# Side-chain changes in a minibinder against an HNH endonuclease

The starting design is a 66-residue helical minibinder that lays its second helix across its target, an HNH endonuclease. All structures and binding effects here are computed, and none has been measured.

Target sequence: MELPVNYNDTPFSERRAVREEYARIQEGKCSHCGAQLDGAPTAEILSKRINTRLFPENFFKWPVHLHHDHDTGMTIGAVHSTCNAVLWQYHGE

Starting binder: SSELVQALSAEMEAEMPGVDPADIANPFLDFLHEIRKLQRRRGPMSDADIRREFRAFMRRQRPNLQ

In silico complex, binder last:
């Protein structure tokens, strides 16, 4: 599978496979904080305050998200849901 | 508002049955990103304006749901 892809041009049925391929390439580590995707983010990330009212309730239900550039649509990597929220809330990513 | 965010998120989920939930959260962030950009350019938006933009956003998602 060739990466990156444009998220907005990727059928929803294919997005899980893209997310899993990034996780494989990343050796199971979050592309943002570097901690294991199947565990908690780093203490630095966990210390950041998240205004949960900015996010849908189901946002954190699934722990691993496919991070992408919201302007271009190009995929960046697999990240923790918390890391995705931090990227968006603090950096607009 | 928080109430509007939750209502639109529920509507998006309802329009995407069978989609992996991890893949619903990110399109919603894309929508919020578009709203933030419009608010920076045009100022505050009414709930009606935001709902209109949401419907336009969902129309653009429809080809990927096939």
């Amino acid at each position: 599978m060739e990466l990156p892809v444009n998220y907005n041009d990727t059928p929803f049925s294919e997005r899980r496979a893209v997310r899993e391929e990034y996780a494989r390439i990343q050796e199971g580590k979050c592309s943002h904080c570097g901690a294991q995707l199947d565990g908690a983010p780093t203490a630095e990330i966990l210390s950041k305050r998240i205004n949960t009212r900015l996010f849908p309730e189901n946002f954190f239900k699934w722990p691993v998200h496919l991070h992408h550039d919201h302007d271009t649509g190009m995929t960046i990597g697999a990240v923790h849901s918390t890391c995705n929220a931090v990227l968006w809330q603090y950096h607009g990513e | 508002s928080s109430e509007l965010v939750q209502a639109l998120s529920a509507e998006m989920e309802a329009e995407m049955p069978g989609v992996d939930p991890a893949d619903i959260a990110n399109p919603f962030l894309d929508f919020l990103h578009e709203i933030r950009k419009l608010q920076r350019r045009r100022g505050p938006m009414s709930d009606a304006d935001i709902r209109r933009e949401f419907r336009a956003f969902m129309r653009r998602q429809r080809p990927n749901l096939q």

At the centre, binder Asn26 hydrogen-bonds to target Asn84 and the Leu66 backbone, while binder Leu29 sits among the target's Phe55, Phe59, His70 and Trp88. Helix 1 lies beside target Pro56, and the binder's first loop and C-terminal end gather around target Phe12.

## Leucine in place of Val5, valine in place of Leu65

Giving the binder leucine in place of Val5 and valine in place of Leu65 is predicted to be neutral. Val5 only grazes the target, whereas leucine rests against target Leu54. The shorter side chain at 65 lets go of target Phe12. These effects may cancel, or both may be minor. The starting design remains the current lead.

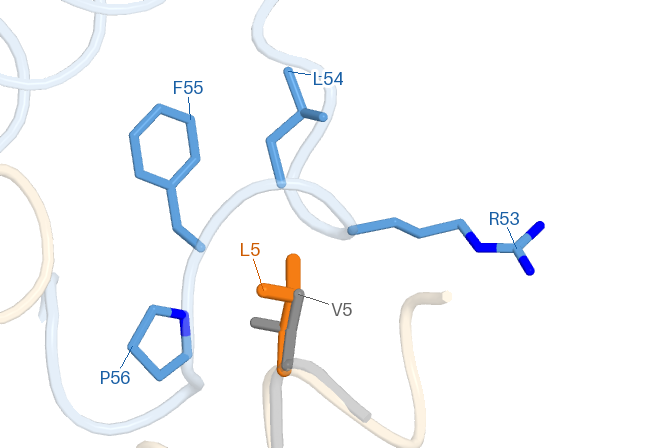
Leucine in place of Val5, with the old side chain gray, the new one orange, and target Arg53, Leu54, Phe55 and Pro56 blue. Each close-up shows one of several predicted models, with close polar atoms joined by dashes; a bond that most other predictions lack is treated as absent in the text.

## Proline in place of Leu65

Proline in place of Leu65 leaves predicted binding about the same. Position 65 again leaves target Phe12, and binder Asn64 loses its hydrogen bond to the target's Asn8 backbone. New packing elsewhere, including binder His33 against target Trp88, may compensate.

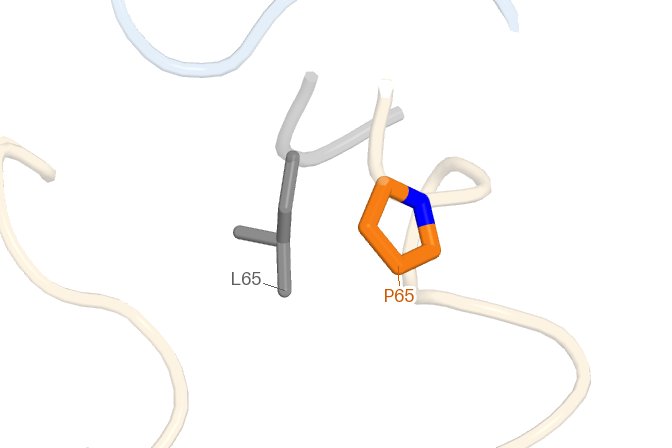
Proline in place of Leu65, with the old binder laid onto the new pose and no target residue near enough to draw.

## Arginine in place of Leu65

A candidate with arginine in place of Leu65 is also predicted to be neutral. Arginine finds no stable partner on the target. Since valine, proline and arginine are all tolerated, the leucine's contact with target Phe12 probably contributes little.

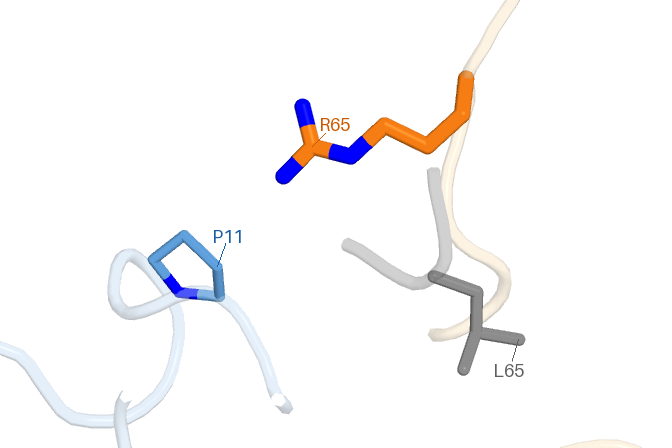
Arginine in place of Leu65 near target Pro11, with the old binder laid onto the new pose.

## Lysine in place of Ala22

With lysine in place of Ala22, the predicted effect is neutral. Both residues lie against target Trp62, suggesting that the lysine's hydrocarbon stem substitutes for the methyl group while its charge adds little.

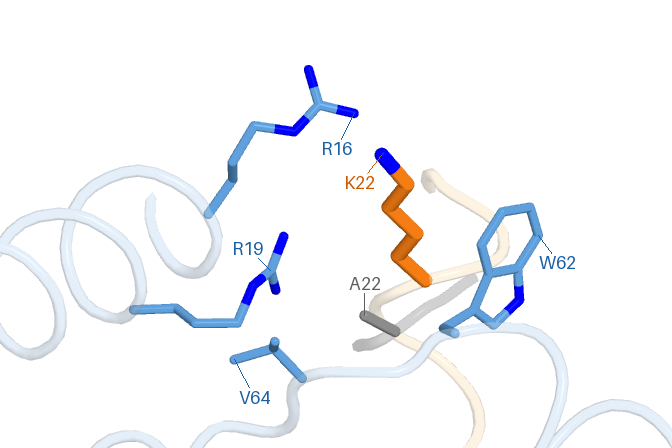
Lysine in place of Ala22, shown with target Arg16, Arg19, Trp62 and Val64.

## Arginine in place of Gln6, glutamine in place of Glu13

Pairing arginine in place of Gln6 with glutamine in place of Glu13 is predicted to make little difference. Position 6 gives up hydrogen bonds to the target backbone at Phe55 and Glu57 and brings positive charge near target Arg53. Position 13 loses its bond to target Asn58. These look like losses, so the contacts do not explain the tolerance.

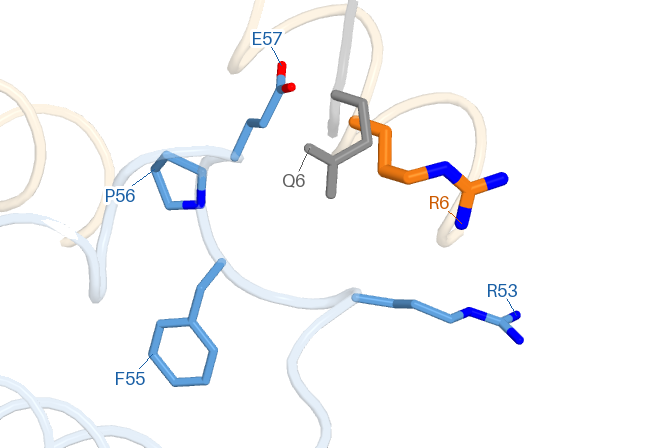
Arginine in place of Gln6 beside target Arg53, Phe55, Pro56 and Glu57.

## Aspartate in place of Ser9, tyrosine in place of Val19

Aspartate in place of Ser9, together with tyrosine in place of Val19, is predicted to impair binding. In the current lead, Ser9 touches target Pro56 and Val19 touches target Phe12. This candidate cannot be placed reliably on the target, so its contacts are unknown. A partly buried charge or an oversized ring could be responsible, but both are guesses.

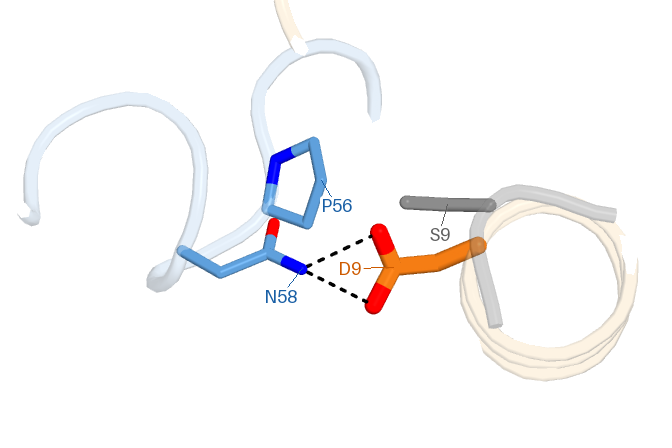
Aspartate in place of Ser9, drawn with target Pro56 and Asn58.

## Isoleucine in place of Val5, alanine in place of Pro27

Isoleucine in place of Val5, together with alanine in place of Pro27, is predicted to improve binding greatly. Isoleucine turns a glancing contact into packing against target Pro56. Alanine keeps the proline's contact with target Phe12 but not with Tyr7. Elsewhere, binder His33 gains a hydrogen bond to target Trp88, and binder Ala22 leaves target Trp62.

Removing a rigid proline may let helix 2 settle better, and isoleucine may bury more nonpolar surface, but neither change is tested alone. Both carry forward in the new current lead.

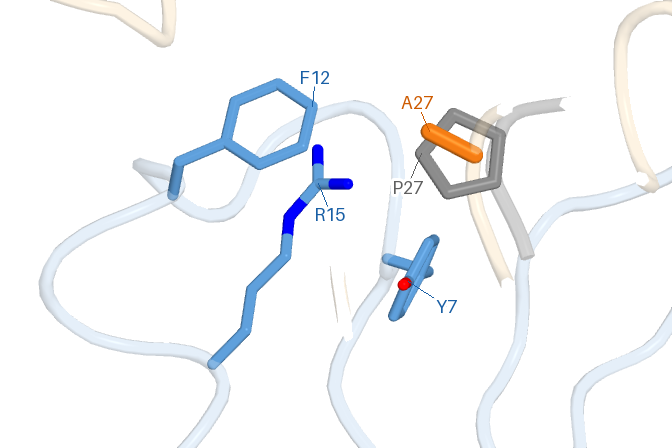
Alanine in place of Pro27 near target Tyr7, Phe12 and Arg15.

## Glutamate in place of Asp20, serine in place of Asp23

The combination of glutamate in place of Asp20 and serine in place of Asp23 is predicted to be deleterious. Asp20 forms salt bridges with target Arg16 and Arg19, and glutamate keeps only the latter. Ser23 gains a backbone hydrogen bond to target Tyr7 but loses the aspartate's links to target Arg19 and the Arg16 backbone. Poorer charge pairing with this basic patch is a likely cause.

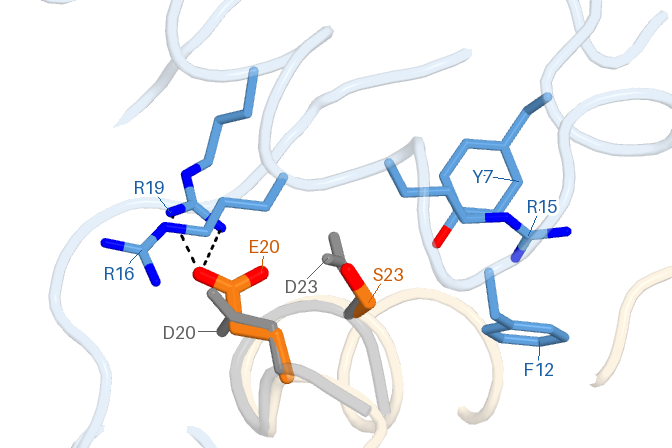
Glutamate in place of Asp20 and serine in place of Asp23, with target Tyr7, Phe12, Arg15, Arg16 and Arg19.

## Asparagine in place of Leu29, serine in place of His33

Introducing asparagine in place of Leu29 and serine in place of His33 is predicted to impair binding severely. Position 29 still touches target Phe59 and Trp88 but loses Phe55 and His70. Serine hydrogen-bonds to target His70 and Trp88, though it lacks the histidine's bond to Asp71. Binder Asn26 also trades target Asn84 for His65. Burying a polar amide among aromatic rings is probably costly, but its share of the loss cannot be separated.

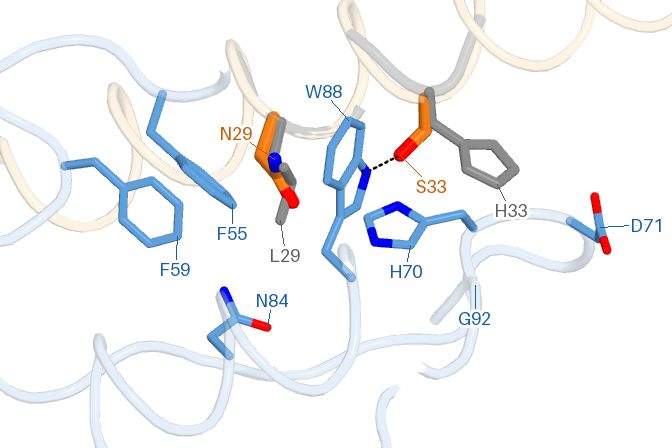
Asparagine in place of Leu29 and serine in place of His33, among target residues including Phe55, Phe59, His70, Asp71 and Trp88.

## Leucine in place of Asn64

For leucine in place of Asn64, the prediction is neutral. The hydrogen bond to the target's Asn8 backbone gives way to packing against Asn8 and Asp9. Contacts with target Pro11 and Phe12 persist, including a backbone-to-backbone bond with Phe12, which may explain why the side chain can vary.

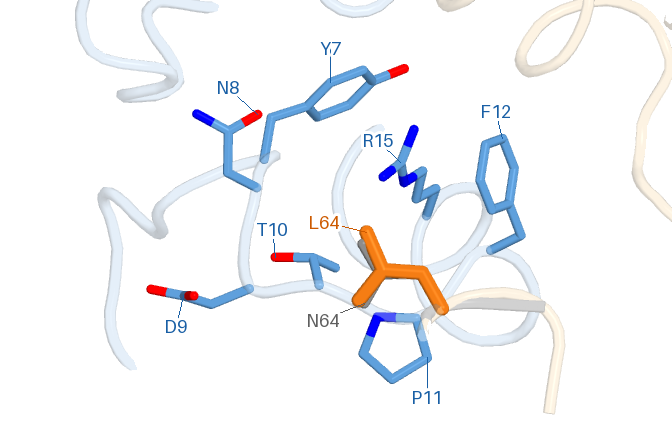
Leucine in place of Asn64 alongside target Tyr7 through Phe12 and Arg15.

## Leucine in place of Asp30

Leucine in place of Asp30 is predicted to be deleterious. Aspartate hydrogen-bonds to target His68 and His70, whereas leucine merely leans on target Tyr7 and His70. The histidines appear to need a polar partner, a role that a similarly branched hydrocarbon cannot fill.

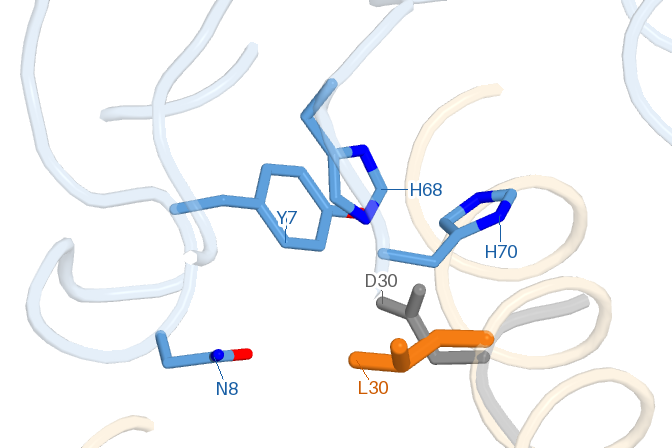
Leucine in place of Asp30 near target Tyr7, Asn8, His68 and His70.

## Proline in place of Ala25

Proline in place of Ala25 has no appreciable predicted effect. The ring retains contact with target Phe59 and adds Asn58, while binder Asp23 loses contacts with target Arg15 and Arg16. This may be an even trade, and the current lead keeps alanine.

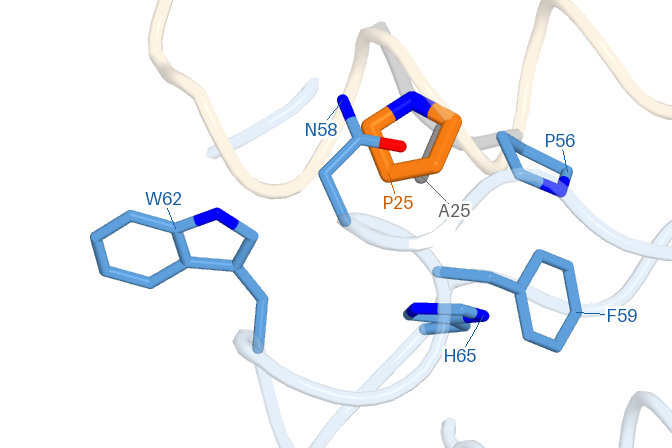
Proline in place of Ala25, with target Pro56, Asn58, Phe59, Trp62 and His65.

## Asparagine in place of Gln6

Asparagine in place of Gln6 is predicted to be beneficial. Glutamine bonds to the target backbone at Phe55 and Glu57 and touches Pro56. Asparagine, a methylene shorter, keeps the Glu57 bond and nestles against that residue. Binder Asp20 also gains packing against target Arg16. The shorter amide may sacrifice less flexibility on binding, although the contacts alone do not settle the cause. This candidate becomes the current lead.

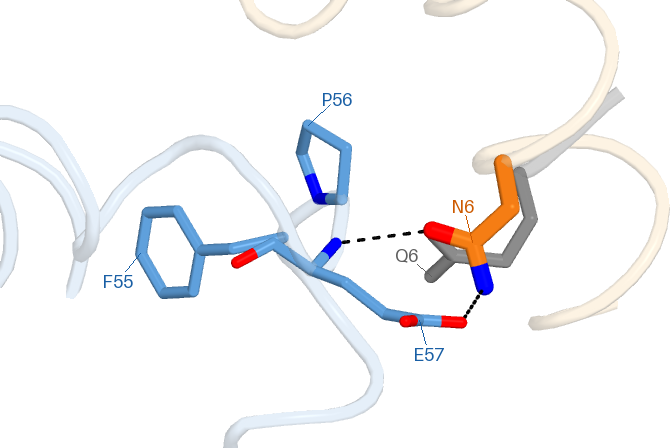
Asparagine in place of Gln6 beside target Phe55, Pro56 and Glu57.

## Arginine in place of Asn26, histidine in place of Asn64

Together, arginine in place of Asn26 and histidine in place of Asn64 are predicted to be strongly deleterious. Asn26 hydrogen-bonds to target Tyr7, Asn84 and the Leu66 backbone. Of these bonds, arginine keeps only Asn84, while adding target His67, His68 and His70. Meanwhile, binder Leu29 loses its packing with target His70, and binder Asp30 its bond to it.

Histidine at 64 preserves most of the earlier contacts, so suspicion falls on the bulky arginine, though it is not tested alone. New hydrogen bonds may be a poor bargain when they displace those of neighbours.

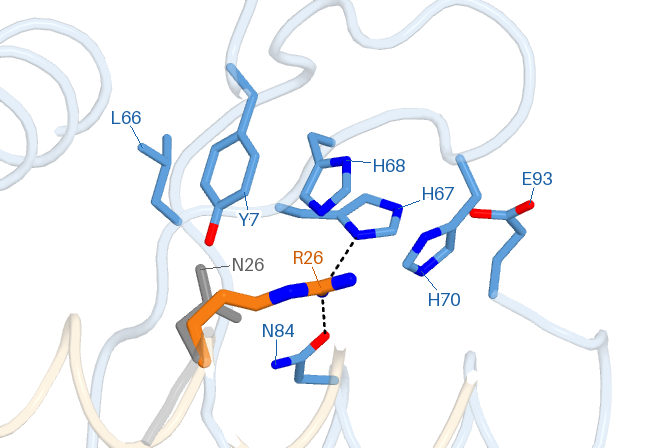
Arginine in place of Asn26 among target Tyr7, Leu66, His67, His68, His70, Asn84 and Glu93.

## Lysine in place of His33

Putting lysine in place of His33 is predicted to impair binding. Lysine still lies against target His70 and Trp88, but exchanges hydrogen bonds with Asp71 and Trp88 for a bond to the target's Glu93 backbone. Binder Leu29 and Asp30 also lose interactions with target His70. The compact imidazole seems to organize this region better than a flexible amine does.

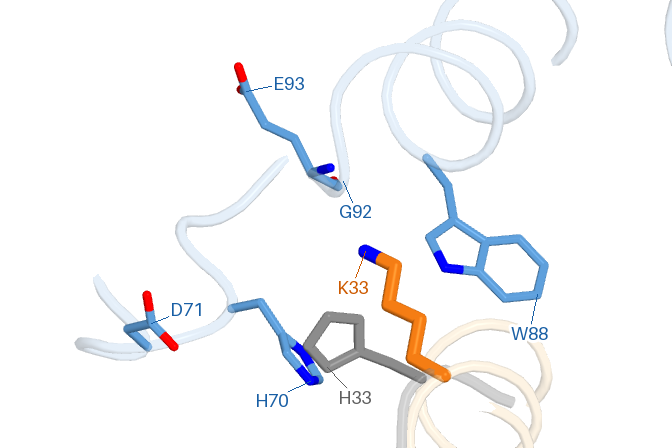
Lysine in place of His33, with target His70, Asp71, Trp88, Gly92 and Glu93.

## Leucine in place of Ala27, lysine in place of Leu32

A candidate carrying leucine in place of Ala27 and lysine in place of Leu32 is predicted to impair binding sharply. Position 27 still touches target Phe12, and position 32 keeps target Trp88 while adding a bond to the Leu54 backbone. However, hydrogen bonds disappear between binder Ser9 and target Asn58, and between binder His33 and target Trp88. Extra bulk at 27 could shift the helix, or partly burying the lysine's charge could be costly.

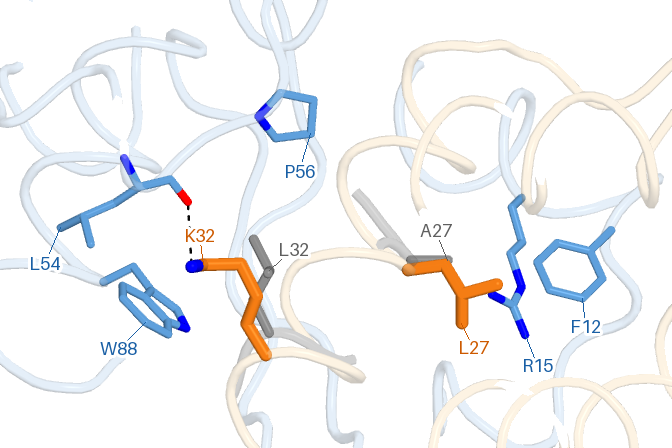
Leucine in place of Ala27 and lysine in place of Leu32, with target Phe12, Arg15, Leu54, Pro56 and Trp88.

## The resulting design and what the target wants

The best design carries isoleucine in place of Val5, asparagine in place of Gln6 and alanine in place of Pro27. It is predicted to bind far better than the starting design, with a confidently modelled interface.

Final binder: SSELINALSAEMEAEMPGVDPADIANAFLDFLHEIRKLQRRRGPMSDADIRREFRAFMRRQRPNLQ

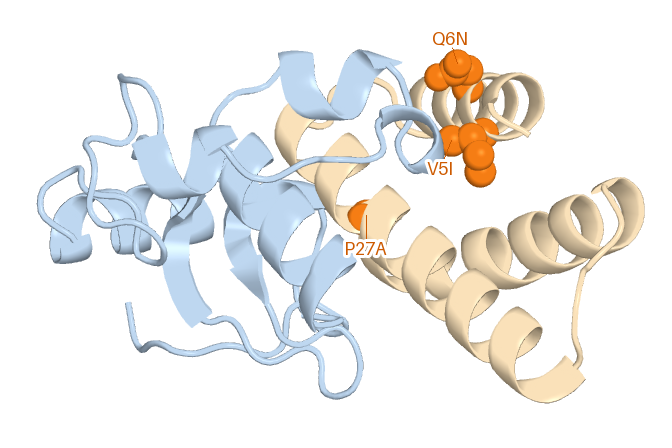
The whole final complex, with the target pale blue, the binder pale orange and the changed side chains as orange spheres.

The predictions favor an interface carried by binder helix 2. Hydrophobic Leu29 and Leu32 cover the aromatic surface around target Trp88, while compact, polar Asn26, Asp30 and His33 supply hydrogen bonds around target His68, His70, Asp71 and Asn84. Aspartates at binder positions 20 and 23 match target Arg16 and Arg19. A small residue at 27 paired with isoleucine at 5 is favored, as is a short amide at 6. Binder positions 22, 25, 64 and 65 tolerate the changes tried.

The clearest things to avoid, according to the predictions, are a hydrophobic replacement for Asp30 and lysine at 33. Paired changes also argue, less directly, against bulk at 26 or 27, polar or charged side chains at 29 or 32, weakening the acidic pair at 20 and 23, and combining aspartate at 9 with tyrosine at 19.